Reshaping a minibinder against an IrrE-like domain

The target is a protein with an IrrE N-terminal-like domain, from a Caulobacteraceae bacterium. The sequence used here may be just one domain of it.

Target sequence: MAEDHDITIAGQRWLLRFTRLKGRADGWTCYDERPPKMLVDDRLKNGQRLETVLHELAHAVLGSTISEETVTELARVQRRVLWQILRYREVPRGE

Our 64-residue starting minibinder: MKVEVEEDKNGYLEVRIYREDKKDKNGNPLLVAKFKVRKEPGLTKEKVKELQEIYIKLMEEDEQ

Computed backbone of the complex, before any changes:
Amino acid sequence: MAEDHDITIAGQRWLLRFTRLKGRADGWTCYDERPPKMLVDDRLKNGQRLETVLHELAHAVLGSTISEETVTELARVQRRVLWQILRYREVPRGE
Amino acid sequence: MKVEVEEDKNGYLEVRIYREDKKDKNGNPLLVAKFKVRKEPGLTKEKVKELQEIYIKLMEEDEQ
């Protein structure tokens, strides 16, 4: 069952969707759809799930011209800040 | 939480994250994290700030 969230980025509605991805990617950012979408594989758990969300959000916010190295670095640093240092965790919200 | 992003002279964007619900001994918001990202074309402090604010908003919304 897919899990969908709306996120506003620069005044534009984006869809964040957790779903089974059949390819080799953990996540995917789709700029050309309406609404544009961020997909995250629903088998990812804990810190890797967070890091993948952070990675796709970085693509969505920063745009397609930003290097993959920078996106990866931002996601890893922020995972460290949020997950490891600040101990943020997902809380079930009436699923 | 509140996010500030400043460019330094060494080609990095410095991100500072503060807690608004706590103050240091001088009455300033308490700094909880600081890190740097190397600049590249198209990477602006405004975009980095927006990204960090989205990260924090999503995490804070899930805490309820």

The site is largely helical and hydrophobic, bordered by strands and loops. The binder meets it with its own helix, its third strand and several loop residues. All structures and binding changes here are computed predictions, and none is measured. Each variant is made from the best design so far, which we call the baseline.

1. Problem: Would swapping the baseline for the F35Y, I54L, E63I variant improve predicted binding? Solution: Yes, the model sees an improvement. On the binder's third strand, Tyr35 keeps phenylalanine's contact with target Val77 and adds packing and a hydrogen bond to target Gln78. In the binder's helix, Leu54 reaches target Ile7 and Ile9, where isoleucine touched target Leu57. Binder loop residue Ile63 keeps glutamate's contact with target Tyr88 and adds Arg89. The three replacements arrive together, so none can claim the credit. All enter the baseline.

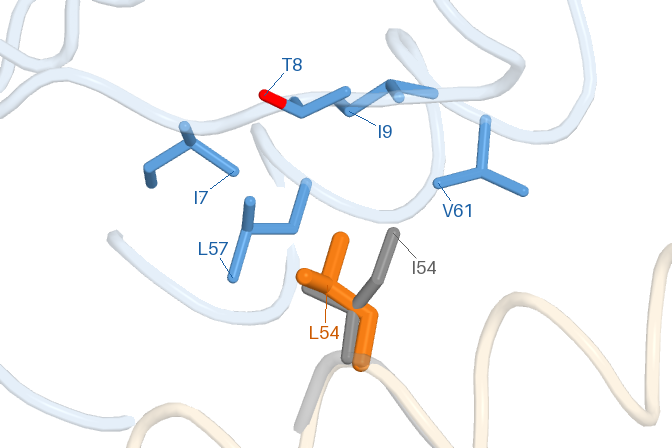
The I54L replacement, with the old side chain in gray, the new one in orange, and target residues including Ile7, Ile9 and Leu57 in blue. These views use one predicted model apiece and draw its polar contacts as dashes; the text goes by what most predictions agree on, which may be fewer bonds.

2. Problem: Is any binding benefit expected from V37L? Solution: No benefit and no harm are predicted. Valine and leucine at this position on the binder's third strand both rest against target Leu74. The extra carbon finds no new partner, so either side chain seems adequate. The baseline keeps Val37.

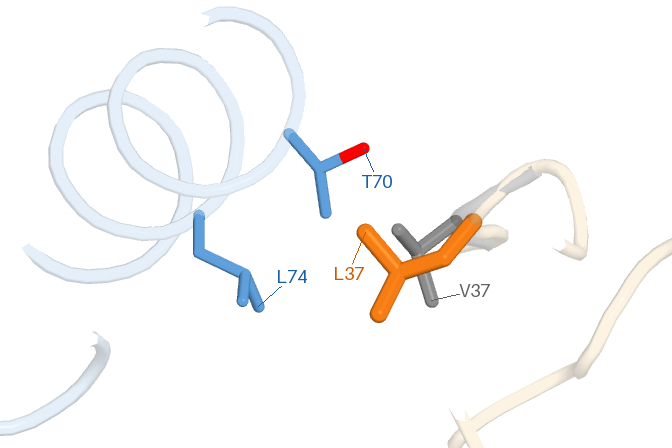
V37L beside target Thr70 and Leu74.

3. Problem: Is the E40R variant predicted to bind less or more avidly than the baseline? Solution: Far less avidly, according to the model. Binder loop residue Glu40 lies against target Ile66 and hydrogen-bonds to the Ser67 backbone and the Ser67 and Thr70 side chains. With arginine, the model cannot place the binder reliably, so there are no new contacts to interpret. A carboxylate accepts hydrogen bonds well, and a longer, positively charged donor is probably a poor substitute. Glu40 stays.

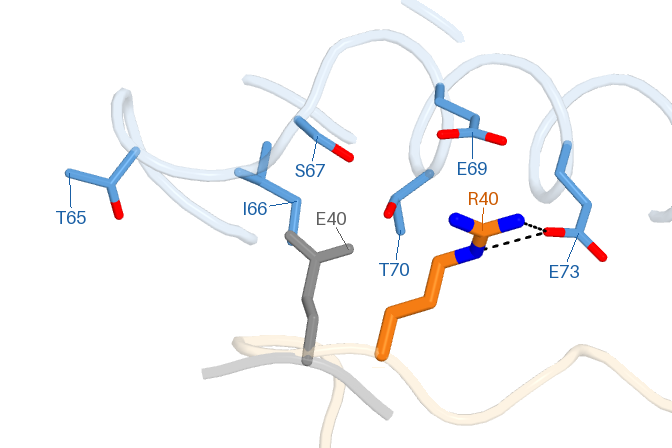
E40R near target Ile66, Ser67, Glu69, Thr70 and Glu73.

4. Problem: Would the L43A variant be expected to bind better or worse than the baseline? Solution: Neither; the prediction is about the same. Leu43, in a binder loop, sits against target Leu62 and Ile66, whereas alanine only grazes Ile66. That packing apparently contributes little, a reminder that a visible contact can be dispensable. The baseline is unchanged.

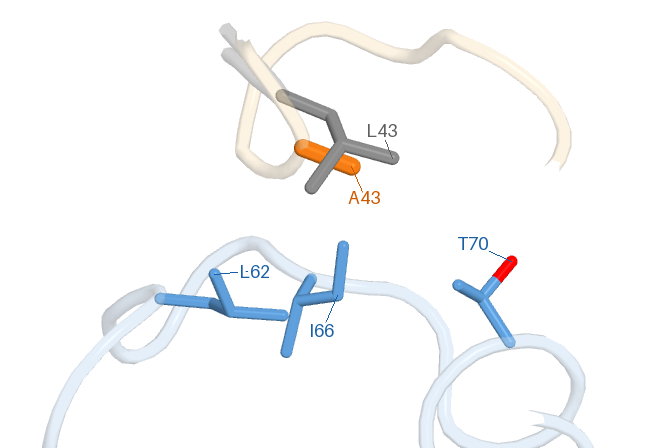
L43A with target Leu62, Ile66 and Thr70.

5. Problem: Does I56W help or hurt predicted binding? Solution: Neither, in the model. Ile56 in the binder's helix just brushes target Leu82 and Tyr88, while the larger tryptophan settles against target Leu82 and Leu86. Meanwhile, binder Met1, Tyr35 and Glu60 lose their packing against target Leu86, Gln78 and Tyr88, respectively. The gains and losses may cancel. We keep Ile56.

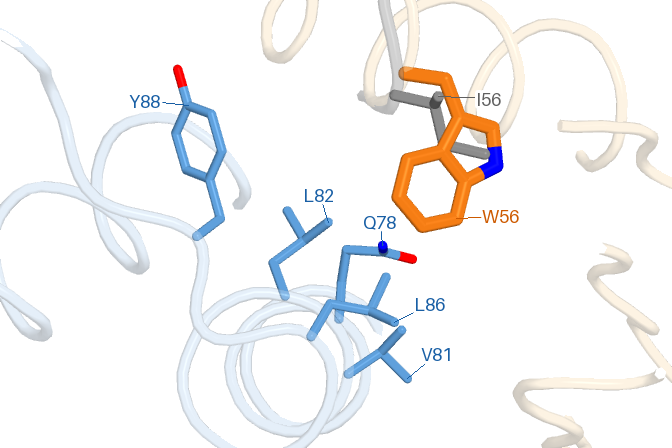
I56W among target Val81, Leu82, Leu86 and Tyr88.

6. Problem: Would the D62S variant be predicted to bind more weakly than the baseline, or more strongly? Solution: Probably neither; the two come out roughly equal. Asp62, in the binder's tail, makes a backbone-to-backbone hydrogen bond with target Val91, and serine has no persistent contact with the target. That peripheral bond seems to matter little. Asp62 remains.

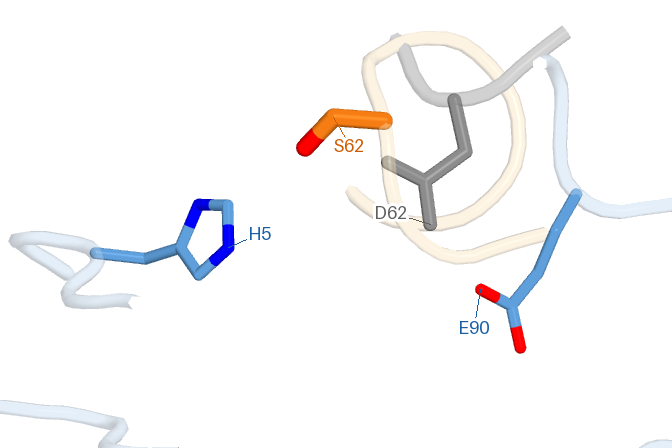
D62S with target His5 and Glu90.

7. Problem: Would trading the baseline for the Q64I variant improve modelled binding? Solution: Yes, a large improvement is predicted. Gln64, the binder's last residue, hardly reaches target Val91. Isoleucine lies somewhere else, against target Leu50 and Val53, and covering that hydrophobic patch plausibly anchors the tail. The wider interface shifts too. Binder Ile17 gains target Ile85, and binder Tyr35 picks up packing on target Leu74 and Val81 while losing it on Gln78. Binder Met1 and Val32 leave target Leu86. Q64I joins the baseline.

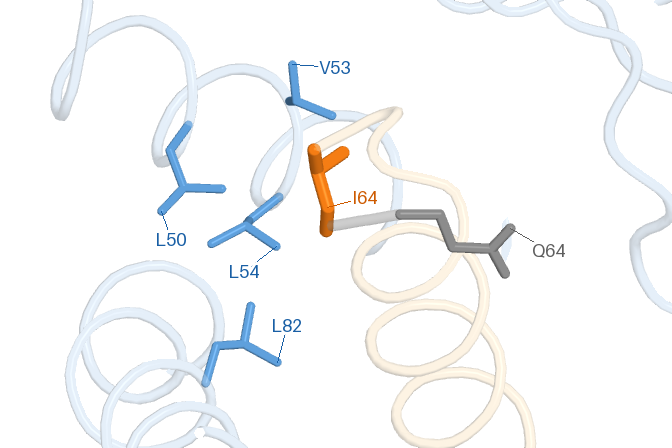
Q64I near target Leu50, Val53, Leu54 and Leu82, with the old binder laid onto the new pose.

8. Problem: Does the model find any binding benefit from Y55M? Solution: None; it is a predicted liability. Tyr55 in the binder's helix touches target Leu54, Leu57 and Gln78 and hydrogen-bonds to the target Leu54 backbone. Methionine still touches target Leu54 and Gln78 but loses Leu57 and the bond, and neighboring contacts shuffle. This position may need a hydrogen-bonding group, which methionine does not supply. The replacement is dropped.

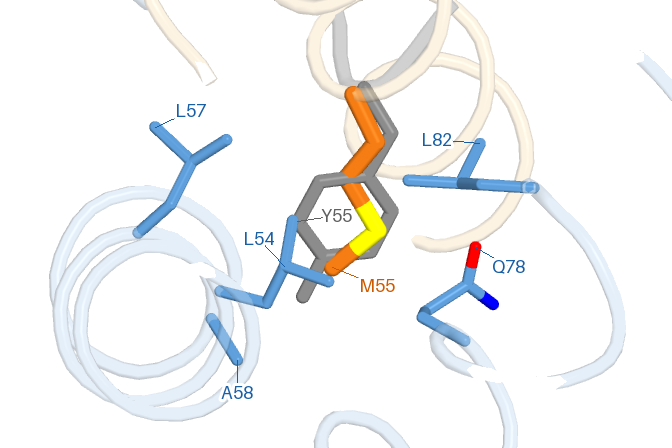
Y55M among target Leu54, Leu57, Gln78 and Leu82.

9. Problem: Should we expect the M59Q variant to bind less or more avidly than the baseline? Solution: About equally avidly, by prediction. Met59 in the binder's helix lies against target Leu82, Ile85 and Leu86. Glutamine gives up Ile85 but keeps the other two and hydrogen-bonds to the Leu82 backbone, while binder Tyr35 loses target Leu74. The new bond may offset the lost packing. Met59 stays.

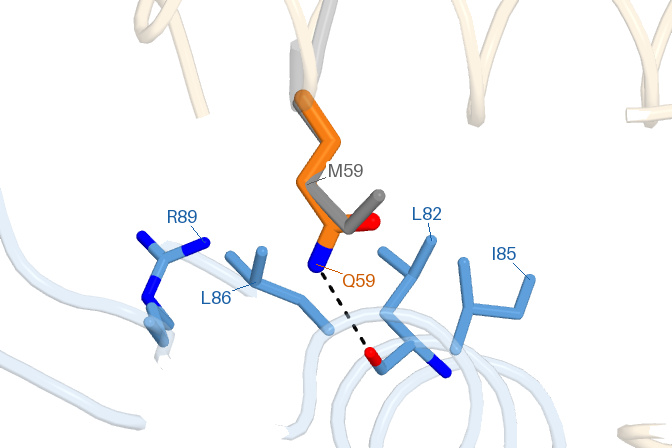
M59Q beside target Leu82, Ile85 and Leu86.

10. Problem: Would the E40V variant bind better or worse than the baseline in the model? Solution: Its predicted binding is far worse. Valine only skims target Ile66 and Thr70, and all of glutamate's hydrogen bonds to target Ser67 and Thr70 disappear. Nearby, binder Leu43 loses target Ile66, among other shifts. A short hydrocarbon cannot satisfy these polar groups, which supports the reading that the carboxylate anchors this loop. We keep Glu40.

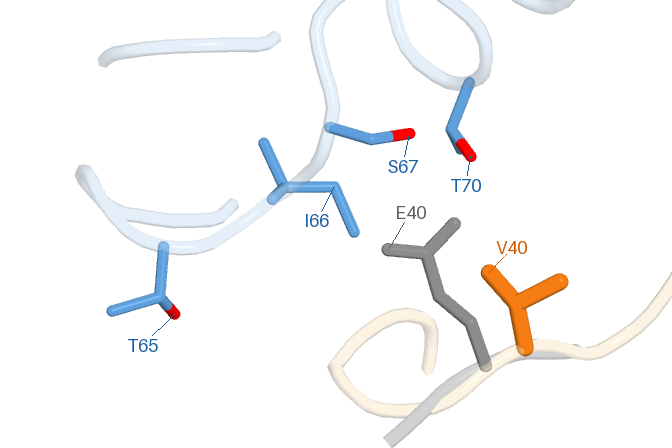
E40V facing target Ile66, Ser67 and Thr70.

11. Problem: Is L51I expected to help or hurt binding? Solution: It hurts badly in the prediction. From the binder's helix, Leu51 nestles among target Leu57, Ala58, Val61 and Leu62. Isoleucine loses Leu57, and among other rearrangements, binder Glu40 loses its packing on target Ile66 and its bond to the Ser67 backbone. Isoleucine is as hydrophobic as leucine but branches closer to the backbone, so a poorer fit may be disturbing how the binder sits. Leu51 remains.

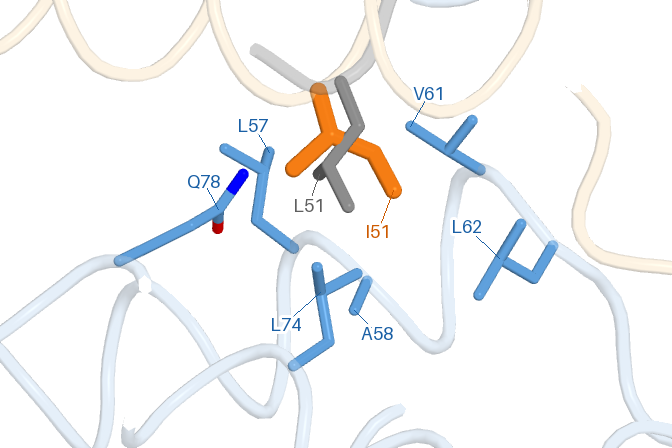
L51I among target Leu57, Ala58, Val61 and Leu62.

12. Problem: Would the V32I, E40P, L58V variant have weaker or stronger predicted binding than the baseline? Solution: Much weaker, most likely. Binder strand position 32 trades target Tyr88 for Leu86. Binder Pro40 touches only target Thr70 and makes none of glutamate's hydrogen bonds. In the binder's helix, Val58 keeps target Leu57 but loses leucine's contact with Ile7, and binder Lys47 lets go of target Leu62. Given the earlier variants, losing Glu40 is the natural suspect, though this one cannot separate the three replacements. None is carried forward.

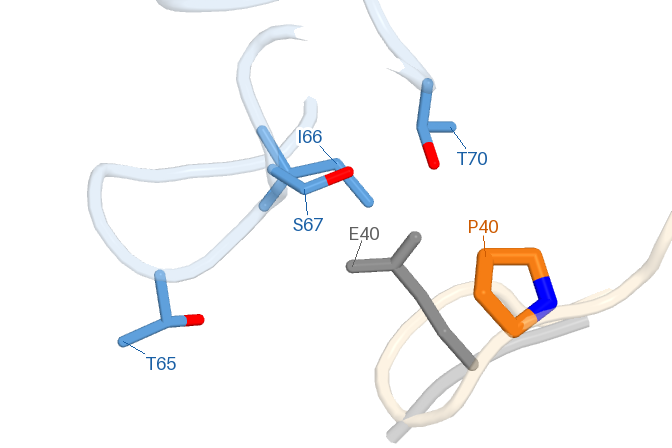
E40P beside target Ile66, Ser67 and Thr70.

13. Problem: Would replacing the baseline with the Y55Q variant improve computed binding? Solution: Yes, an improvement is predicted. Like methionine, glutamine gives up tyrosine's contact with target Leu57 and its bond to the target Leu54 backbone. However, it hydrogen-bonds to target Gln78 and packs against target Leu54, Gln78 and Leu82. Binder Gln52 loses its own bond to Gln78, and binder Tyr35 shifts its packing from target Leu74 to Gln78. Since the similarly sized methionine fares worse, the amide probably makes the difference. Y55Q enters the baseline.

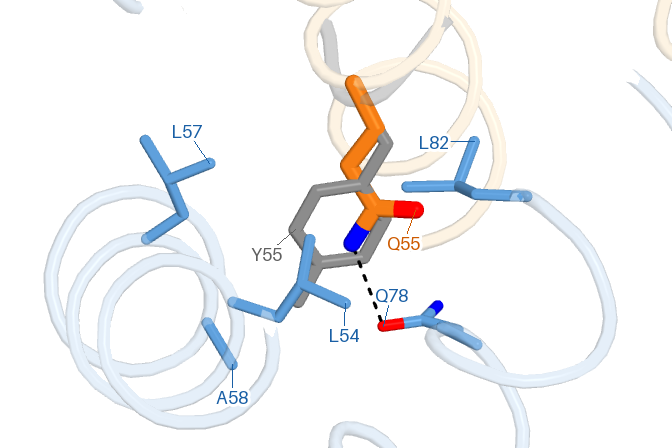
Y55Q among target Leu54, Leu57, Gln78 and Leu82.

14. Problem: Is there any modelled binding benefit from I63L? Solution: No, the model treats it as a liability. In the current baseline, Ile63 in the binder's tail rests on target His5, and leucine does the same. The one loss is between binder Met59 and target Leu86. Isoleucine's branching may position the tail better, but the contacts offer little explanation. Ile63 stays.

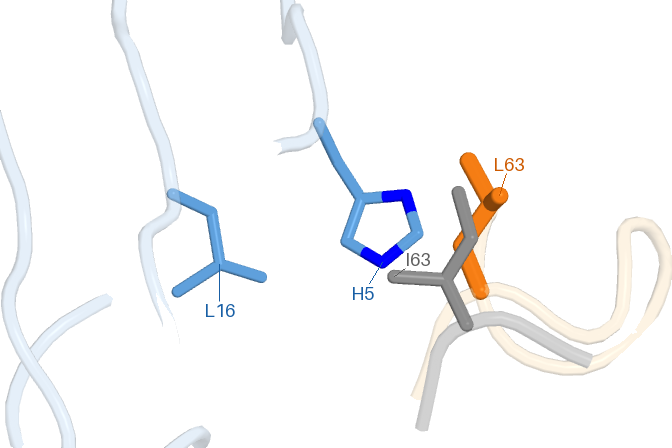
I63L near target His5 and Leu16.

15. Problem: Does the model have the M1L variant binding less or more avidly than the baseline? Solution: It predicts less avid binding. Met1, at the binder's N-terminus, lies against target Ile85 and Arg89, while leucine makes no lasting contact. Methionine's longer, more flexible side chain probably provides the necessary reach. We keep Met1.

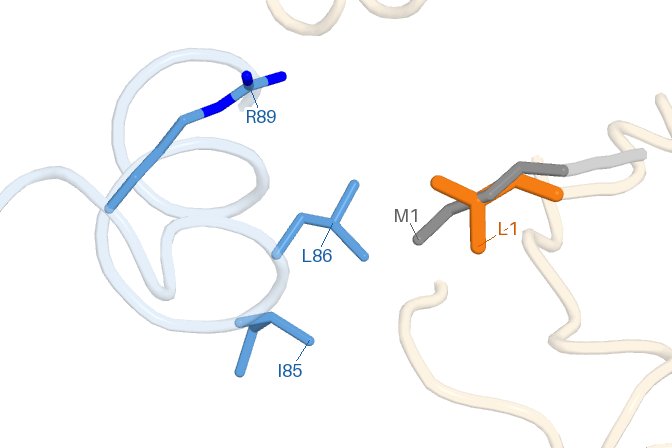
M1L beside target Ile85, Leu86 and Arg89.

16. Problem: Is the I63F variant predicted to bind better or worse than the baseline? Solution: Worse than the baseline, in the model. Phenylalanine keeps isoleucine's contact with target His5 and adds Ile7. Binder Leu54 also gains target Leu57, and binder Met59 and Glu60 gain target Tyr88. These additions do not explain the decline, though with leucine also falling short, the position may prefer isoleucine's shape. The baseline is unchanged.

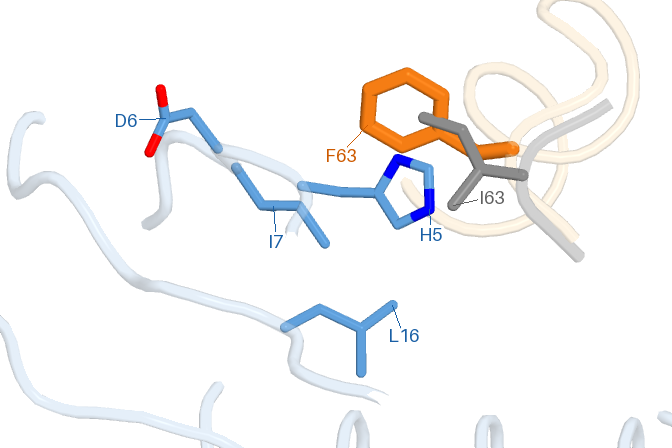
I63F with target His5, Ile7 and Leu16.

17. Problem: Does L51H help or hurt computed binding? Solution: It is predicted to hurt. Histidine touches the same target residues as leucine, namely Leu57, Ala58, Val61 and Leu62, and binder Leu54 gains target Leu57. The contacts alone do not account for the drop. A flat, polar ring probably suits this hydrophobic pocket less well than leucine does. Leu51 stays.

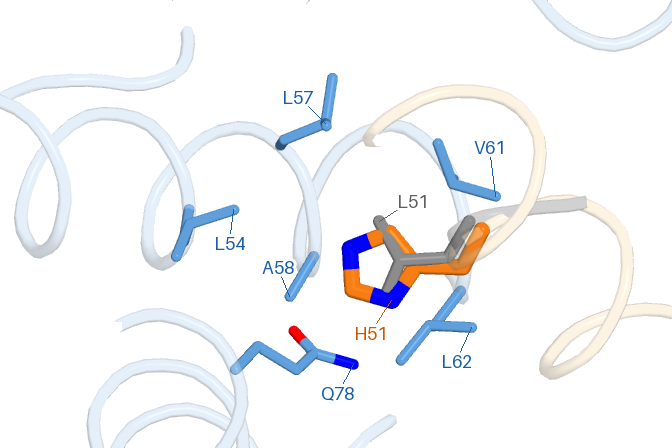
L51H among target Leu57, Ala58, Val61 and Leu62.

The best design overall is variant 13, which carries F35Y, I54L, Y55Q, E63I and Q64I. Its predicted binding is far better than the starting design's, and the model is confident in its interface.

Final sequence: MKVEVEEDKNGYLEVRIYREDKKDKNGNPLLVAKYKVRKEPGLTKEKVKELQELQIKLMEEDII

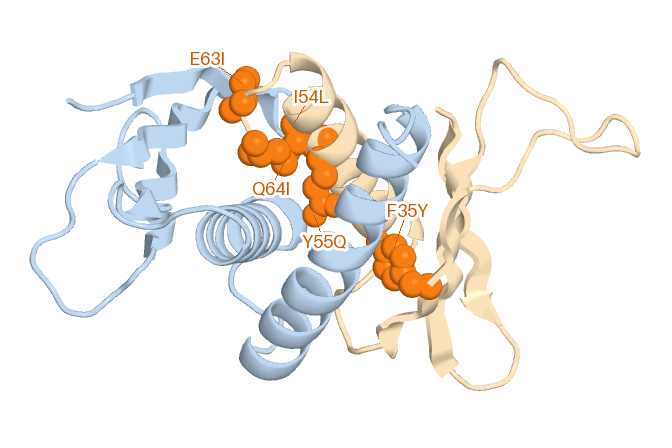
The whole final complex, with the target in pale blue, the binder in pale orange, and side chains that differ from the start as orange spheres.

So what does this target want from a binder? The predictions favor a closely fitted hydrophobic surface with a few well-placed polar groups. Binder position 40 calls for glutamate, bonded to target Ser67 and Thr70. Position 51 calls for leucine in the pocket formed by target Leu57, Ala58, Val61 and Leu62. Position 55 does best with glutamine, bonded to target Gln78.

At the binder's ends, the model favors Ile64 against target Leu50 and Val53, Ile63 against target His5, and Met1 reaching target Ile85 and Arg89. Binder Tyr35 and Leu54 belong to the favored design, although neither is tested alone. Binder positions 37, 43, 56, 59 and 62 each tolerate the one replacement tried.

The predictions argue against giving up the carboxylate at binder position 40, and against isoleucine or histidine at 51, methionine at 55, leucine or phenylalanine at 63, and leucine at 1. On this surface, even swapping leucine and isoleucine can weaken predicted binding, and extra contacts do not guarantee a gain.